Q: The target is a bacterial HNH domain-containing protein: MANRWGIPKEVEELVKARDLNCVYCGVSFEKSNGLTKTNPSWEHIINDIRINGPENIALCCRSCNASKGAKKLEIWLESNFCQKKGIGNSTLAPVVLDYLKGK

The starting binder is an antibody Fv: VH: EVQLVQSGAEVKKPGSSVKVSCKASGYTSTYSDMHWVRQAPGQGLEWIGEILPKSGSTKYNQKFKDRATLTVDKSTSTAYMELSSLRSEDTAVYYCAREEFLLSLFITAVWGQGTLVTVSS VL: DIQMTQSPSSVSASVGDRVTITCKASQSVYDDLAWYQQKPGKSPKLLIYKAGNLHSGVPSRFSDSGSGTDFTLTISSLQPEDFATYFCQQLLHYPRTFGGGTKVEIK

Predicted structure:
């Protein structure tokens, strides 16, 4: 069974086990003492709902999801938001870095 | 609500420096940068740069990078913009503006009243 | 730098008129854009941001539309207090460039 974006259940389960932190900023989805935890959002690295393999499906925080929106990843990574949040090579998850290497 | 009060108008000679102050009162946020923007007479708005009060971290428009210096005195909640090597084309109203985080954007929502700097011989 | 080109540079209008101001970016800024109003001798005031989000206290006669490179600000029924200069600003990349402004004048 797929979720409302058409993500197959086995991809969903793999990604939930893989992405314990936001793939962009690195914030933990696990509860931490005294900190507000953001709920993860489903993310297509290439913004195309038809590309639902585990190489394109990830979890990111609400803030990163809202900021990236429909932007191409490469353009968004140079944005004011990413610069002010310190999003770059040191925070990006391997699945994102692999995408950037294959470009 | 945040209010920004700027220092008074200044008249300067070419080659000198000016330092404009911007005192913030009211609620403050650890993630809100102070921006500086200028407007020459009859002209549009030109972004100079921004400073994060908590760390002192700055971003500058490349046009001003060698002449503009942004600082903050946290103890008085006062931001400063210093512009050196003044020329007649630096005559403008200089604004400070405080950003707000609105729908994932950092937007200059609160503005000071402006400080006229006149550069003449 | 992303260039923001506003047109027209000025418009003469009467109270009650519908006024449309345009802003064109030299490259896509998606919807990362804000509009400001500036009255003579006053500082700029934030009106609208991120396509259709009115800032607190801004009347509903103000609206905007567009994304990418082409944006419009519309005043549906011009009021006496709306005679001012209007600026767009892109917020995607540094430096945070403004448009050249559009002056709305009484006819």
């Amino acid at each position: 069974m797929a979720n409302r974006w058409g993500i197959p259940k086995e991809v969903e389960e793999l990604v939930k086990a893989r992405d314990l932190n936001c793939v962009y900023c690195g914030v933990s989805f696990e509860k931490s003492n005294g900190l507000t935890k953001t709920n993860p959002s489903w993310e297509h690295i290439i913004n195309d709902i038809r590309i639902n393999g585990p190489e394109n499906i990830a979890l990111c925080c609400r803030s990163c999801n809202a900021s990236k929106g429909a932007k191409k990843l490469e353009i968004w990574l140079e944005s004011n938001f990413c610069q002010k949040k310190g999003i770059g090579n040191s925070t990006l998850a391997p699945v994102v870095l692999d995408y950037l290497k294959g470009k | 609500e945040v209010q920004l009060v700027q220092s008074g108008a200044e008249v300067k000679k070419p080659g000198s420096s000016v330092k404009v102050s911007c005192k913030a009162s009211g609620y403050t946020s650890t993630y809100s940068d102070m921006h500086w923007v200028r407007q020459a007479p009859g002209q549009g708005l030109e972004w100079i740069g921004e400073i994060l009060p908590k760390s002192g971290s700055t971003k500058y428009n490349q046009k001003f990078k060698d002449r503009a210096t942004l600082t903050v005195d946290k103890s008085t909640s006062t931001a400063y913009m210093e512009l050196s090597s003044l020329r007649s084309e630096d005559t403008a109203v200089y604004y400070c503006a405080r950003e707000e985080f609105l729908l994932s954007l950092f937007i200059t929502a609160v503005w000071g009243q402006g400080t006229l700097v006149t550069v003449s011989s | 730098d992303i260039q923001m080109t506003q047109s027209p540079s000025s418009v003469s209008a009467s109270v009650g008129d519908r006024v449309t101001i345009t802003c064109k970016a030299s490259q896509s800024v998606y919807d990362d854009l804000a509009w400001y109003q500036q009255k003579p001798g006053k500082s700029p005031k934030l009106l609208i941001y991120k396509a259709g989000n009115l800032h607190s206290g801004v009347p509903s006669r103000f609206s905007d539309s567009g994304s990418g490179t082409d944006f419009t600000l519309t005043i549906s029924s011009l009021q006496p207090e709306d005679f001012a200069t209007y600026f767009c600003q892109q917020l995607l990349h540094y430096p945070r460039t403004f448009g050249g402004g559009t002056k709305v004048e009484i006819k």

Where do they meet?

A: The site spans target S63, A66, S67, I75, E78, N80, F81 and Q83 to K85 in helices, plus A70 to K72 and S79 in loops. Heavy-chain D33, E50 and E99 form salt bridges with target K84, light-chain D32 forms one with target K71, and light-chain CDR3 lies against target E78, N80 and Q83. Numbering is sequential along each chain. All structures and outcomes here come from computation, not experiment.

Q: What does light-chain Y94->Q, in CDR3, do?

A: Predicted affinity is about the same, so the starting design stays. Tyrosine rests against target N80 and Q83, whereas glutamine hydrogen-bonds to N80. That bond may offset the lost packing and two lost hydrogen bonds, from heavy-chain K59 to target Q83 and from the light-chain L91 backbone to target N80.

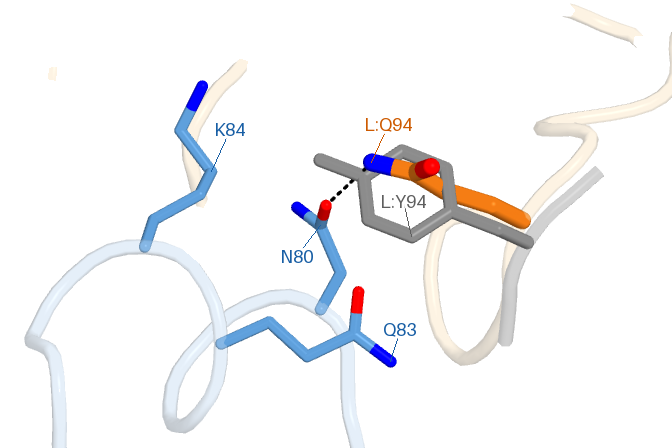
Light-chain Y94->Q near target N80, Q83 and K84, with the old side chain gray, the new one orange and target residues blue. Throughout, dashed lines are the polar contacts of just the one model drawn; only those that persist from model to model count as bonds in the text.

Q: What about heavy-chain E50->Q, in CDR2, with light-chain Y94->D?

A: The predicted effect is strongly negative. The variant cannot be placed reliably, so its contacts are unknown. Neutralizing a partner of target K84 could hurt, as could replacing the ring against target N80 and Q83 with a short acid.

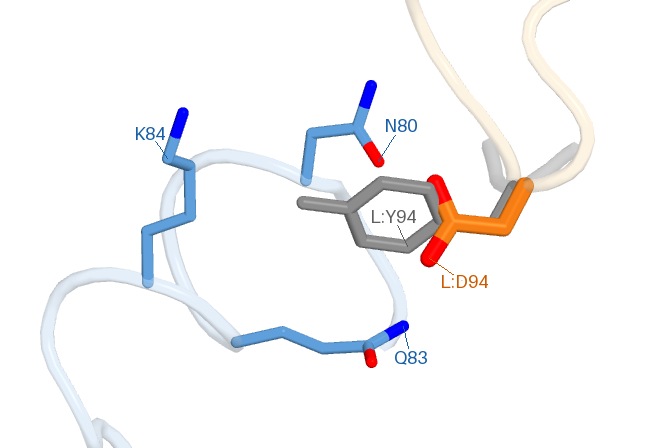
Light-chain Y94->D, laid onto the earlier pose, near target N80, Q83 and K84.

Q: And light-chain H93->L, in CDR3?

A: Predicted affinity is much higher, and this becomes the best design so far. Both side chains lie against target E78, but leucine may fit the nonpolar stem of that glutamate better. Nearby, light-chain R96 is no longer close to target K84, which may ease repulsion, although the light-chain L91 backbone loses its bond to target N80.

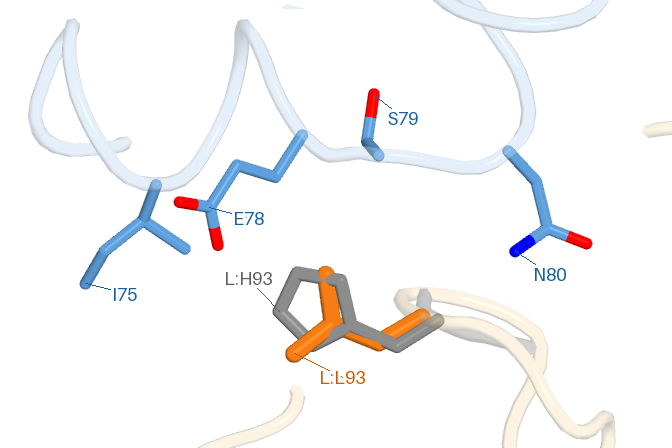
Light-chain H93->L beside target I75, E78, S79 and N80.

Q: Building on that, how do light-chain L92->D and R96->K, both in CDR3, fare?

A: They are computed to be very unfavorable. Beforehand, the leucine touches target K71, while its backbone and the arginine hydrogen-bond to target N80. No dependable pose emerges afterward, so lost nonpolar contact and lysine's shorter reach are only possible explanations.

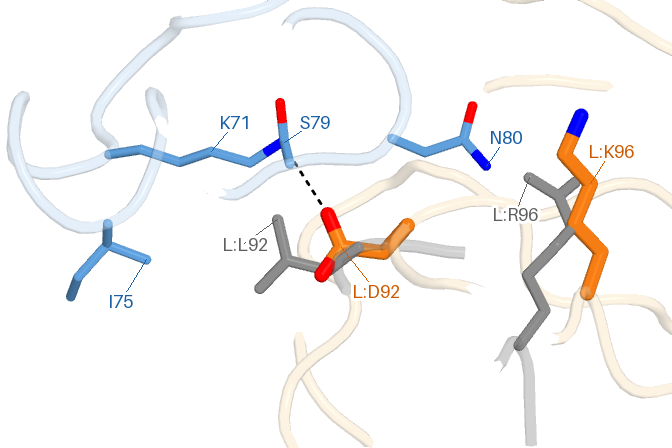
Light-chain L92->D and R96->K with target K71, I75, S79 and N80.

Q: What happens with light-chain Y30->M, in CDR1, plus light-chain Y94->R?

A: The modelled interaction gets far weaker, and the binder's position is uncertain. Light-chain Y30 normally leans on target K71 and hydrogen-bonds to the target K72 backbone, and methionine lacks its hydroxyl. Arginine may also be unwelcome near target K84, but the two effects cannot be separated.

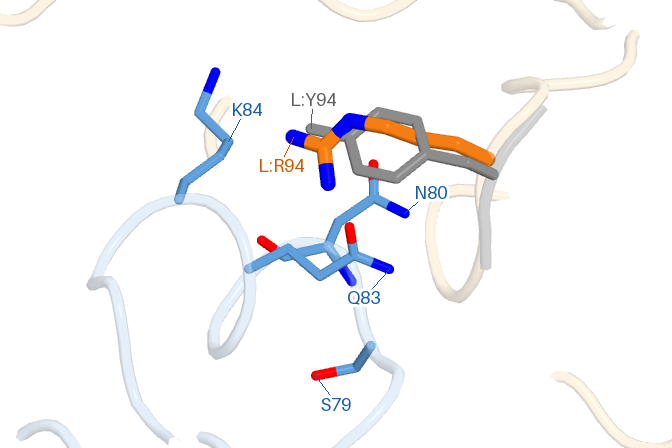
Light-chain Y94->R, laid onto the earlier pose, near target S79, N80, Q83 and K84.

Q: What about heavy-chain S29->F, in CDR1, and heavy-chain S104->E, in CDR3?

A: The predicted effect is positive, and both substitutions carry forward. Serine at 104 touches only target S67, while the longer glutamate reaches target S63, A66, S67 and F81 and hydrogen-bonds to S63. Position 29 has no lasting target contact either way. The wider contact suggests that glutamate contributes, though this step does not isolate it.

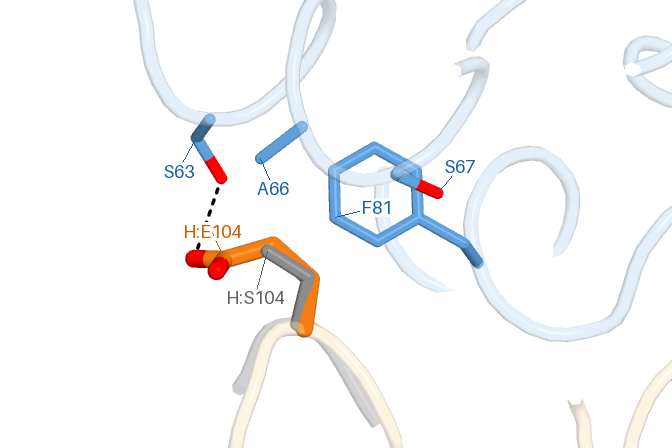
Heavy-chain S104->E among target S63, A66, S67 and F81.

Q: And heavy-chain F106->Y with light-chain L92->F, one in each CDR3?

A: Predicted affinity is lower. The tyrosine touches target F81 as well as K84, and the new phenylalanine adds target I75, W76 and S79. However, it keeps only one of two backbone bonds to target N80, and light-chain Y30 loses its bond to target K72. The extra bulk may disturb hydrogen bonds worth more than the added packing.

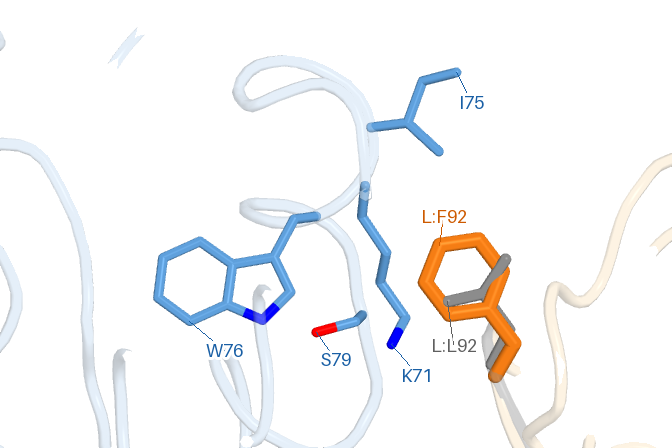
Light-chain L92->F beside target K71, I75, W76 and S79.

Q: How does heavy-chain H35->G, in CDR1, do with light-chain K50->Q, in CDR2?

A: The pair is computed to be unfavorable. The histidine grazes target K84 and the lysine sits near the like-charged target K71, while neither replacement makes steady contact. Heavy-chain E104 also loses target A66, and light-chain R96 approaches target K84. Glycine may leave the neighboring loops less supported, outweighing any relief from repulsion.

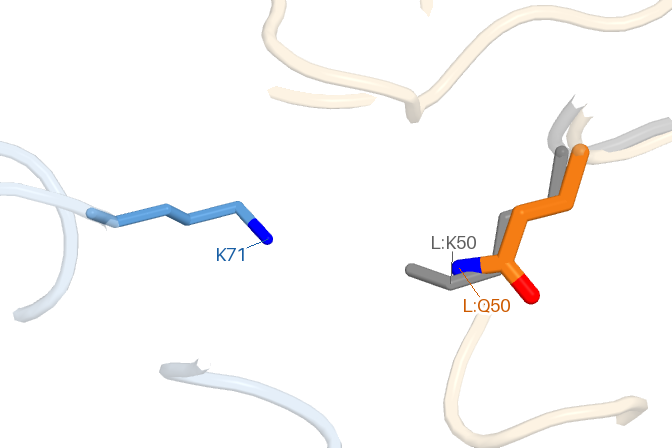
Light-chain K50->Q near target K71.

Q: What comes of light-chain D32->T, in CDR1, with light-chain L92->I?

A: Predicted affinity is much lower. Threonine only brushes target K71, where aspartate makes a salt bridge. Isoleucine keeps the K71 contact and one backbone bond to target N80, but light-chain R96 loses its N80 bond. The missing charge pair is a plausible cause, though it is not tested alone.

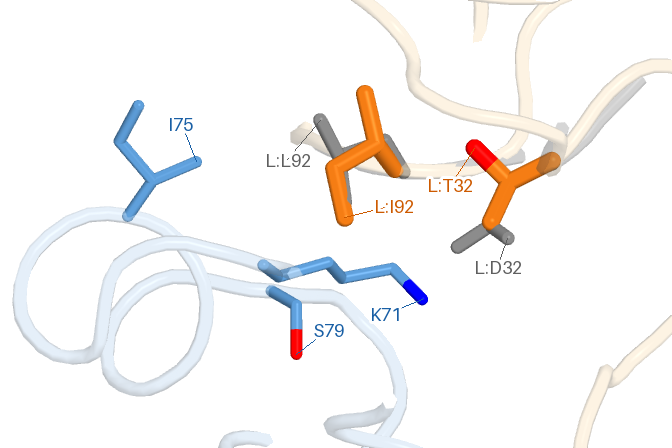
Light-chain L92->I and D32->T with target K71, I75 and S79.

Q: And light-chain L93->R by itself?

A: The modelled interaction gets weaker. Arginine only skims target E78 and N80, and the binder shifts, losing hydrogen bonds from light-chain Y30 to target K72 and from light-chain L92 to target N80. A close fit against E78 seems to matter more than an opposite charge.

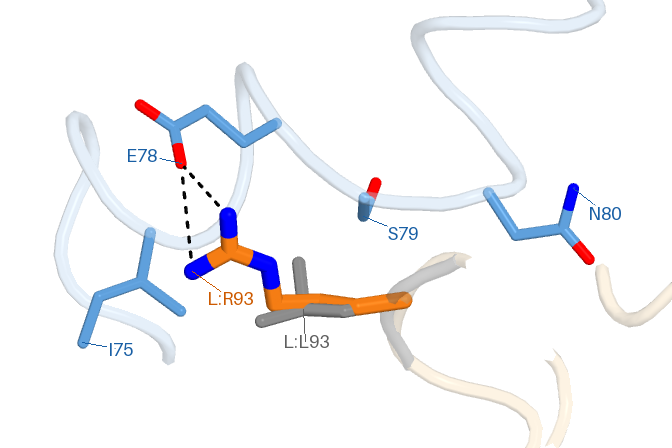
Light-chain L93->R beside target I75, E78, S79 and N80.

Q: What about light-chain Y30->T and R96->V together?

A: Their predicted effect is negative. The binder adopts another pose, with threonine making no steady contact and valine just reaching target T36. The shorter side chains give up the hydrogen bonds to target K72 and N80, which may help hold the earlier orientation.

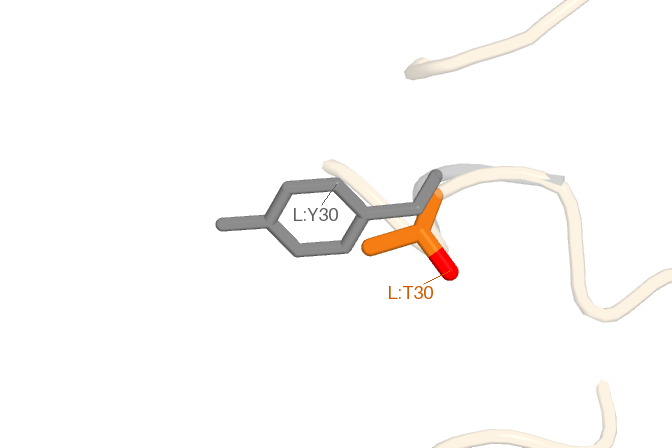
Light-chain Y30->T, with the old binder laid onto the new pose and no target residue close enough to draw.

Q: How about heavy-chain D33->I, in CDR1, with light-chain Y30->F?

A: This step is computed to be highly unfavorable. In a different pose, isoleucine meets target R62, the aspartate's salt bridge to target K84 is gone, and phenylalanine has no lasting contact. Both substitutions remove polar groups that bond to the target, so either could be responsible.

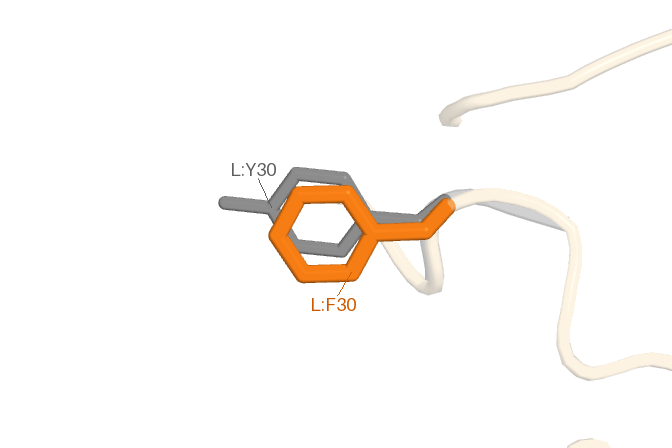
Light-chain Y30->F, with the old binder overlaid on the new pose and no target residue within drawing range.

Q: What does light-chain L93->Y do?

A: Predicted affinity is lower. Tyrosine settles against target I75 instead of E78, and light-chain L92 gains contact with target S79. The larger ring presumably fits the space beside E78 less well than leucine.

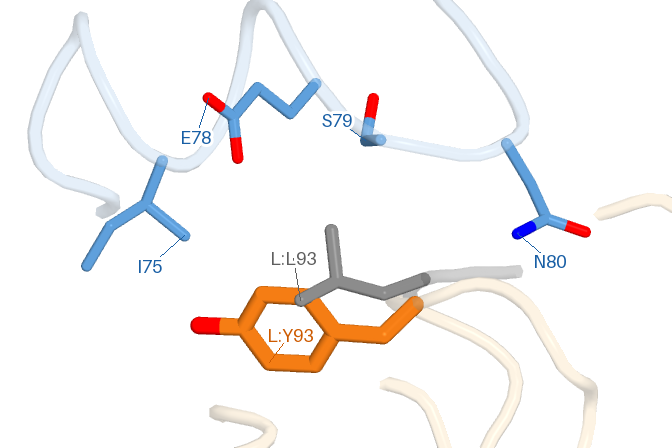
Light-chain L93->Y near target I75, E78, S79 and N80.

Q: And light-chain R96->I alone?

A: The predicted effect is negative. Isoleucine's side chain cannot hydrogen-bond and hardly reaches target N80, and light-chain L92 also loses one backbone bond to that residue. Arginine's length and polar tip appear to support this network.

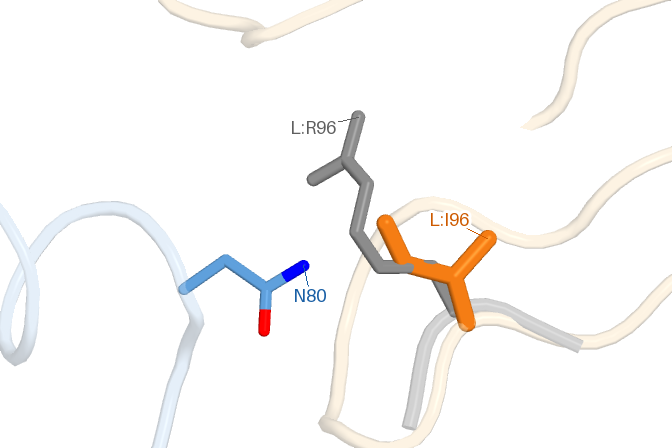
Light-chain R96->I near target N80.

Q: What about heavy-chain Y31->K, in CDR1, with heavy-chain F101->Y, in CDR3?

A: The modelled interaction gets stronger, making this the best design so far. Position 31 has no steady target contact before or after. Phenylalanine at 101 sits against target F81, whereas tyrosine lightly touches target S63, F81 and K85. These contacts do not explain the gain.

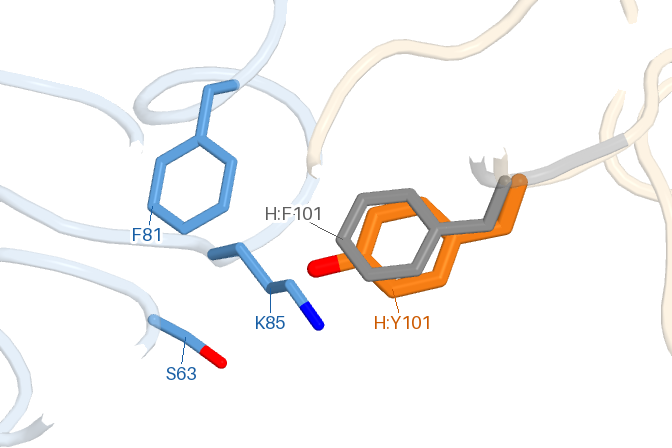
Heavy-chain F101->Y with target S63, F81 and K85.

Q: And heavy-chain E104->S with light-chain Y94->L?

A: Predicted affinity is far lower. Serine retains target A66 and S67 but loses S63 and F81. Leucine only grazes target N80 and gives up Q83. Hydrogen bonds from heavy-chain K59 to target Q83 and from light-chain R96 to target N80 also disappear, so both chains may contribute to the decline.

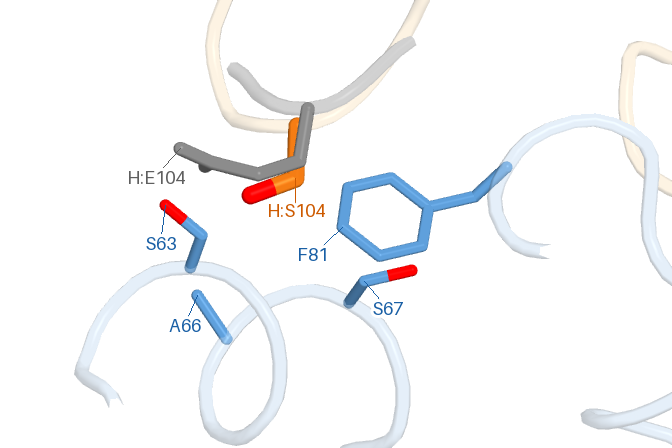
Heavy-chain E104->S among target S63, A66, S67 and F81.

Q: Which design ranks highest overall?

A: The one with light-chain H93->L and heavy-chain S29->F, Y31->K, F101->Y and S104->E. Its predicted affinity is far higher than the start's, and its interface is modelled with confidence.

Its sequence is: VH: EVQLVQSGAEVKKPGSSVKVSCKASGYTFTKSDMHWVRQAPGQGLEWIGEILPKSGSTKYNQKFKDRATLTVDKSTSTAYMELSSLRSEDTAVYYCAREEYLLELFITAVWGQGTLVTVSS VL: DIQMTQSPSSVSASVGDRVTITCKASQSVYDDLAWYQQKPGKSPKLLIYKAGNLHSGVPSRFSDSGSGTDFTLTISSLQPEDFATYFCQQLLLYPRTFGGGTKVEIK

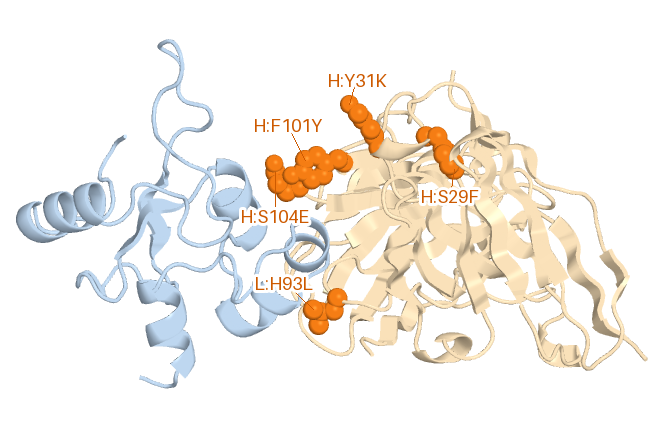
The whole final complex, with the target pale blue, the binder pale orange and side chains that differ from the start as orange spheres.

Q: What does this target want from a binder?

A: The predictions favor acids facing two target lysines: heavy-chain D33, E50 and E99 at K84, and light-chain D32 at K71, where light-chain Y30 and L92 add packing. The clearest preferences, from single substitutions, are leucine at light-chain 93 against target E78 and a long hydrogen-bond donor, arginine, at light-chain 96 for target N80. Light-chain 94 accepts tyrosine or glutamine. Paired substitutions suggest glutamate at heavy-chain 104, spanning target S63, A66, S67 and F81.

The predictions disfavor histidine, arginine or tyrosine at light-chain 93, and combinations that remove the salt-bridging acids or light-chain Y30. They also argue against adding bulk at the expense of hydrogen bonds to target K72 and N80.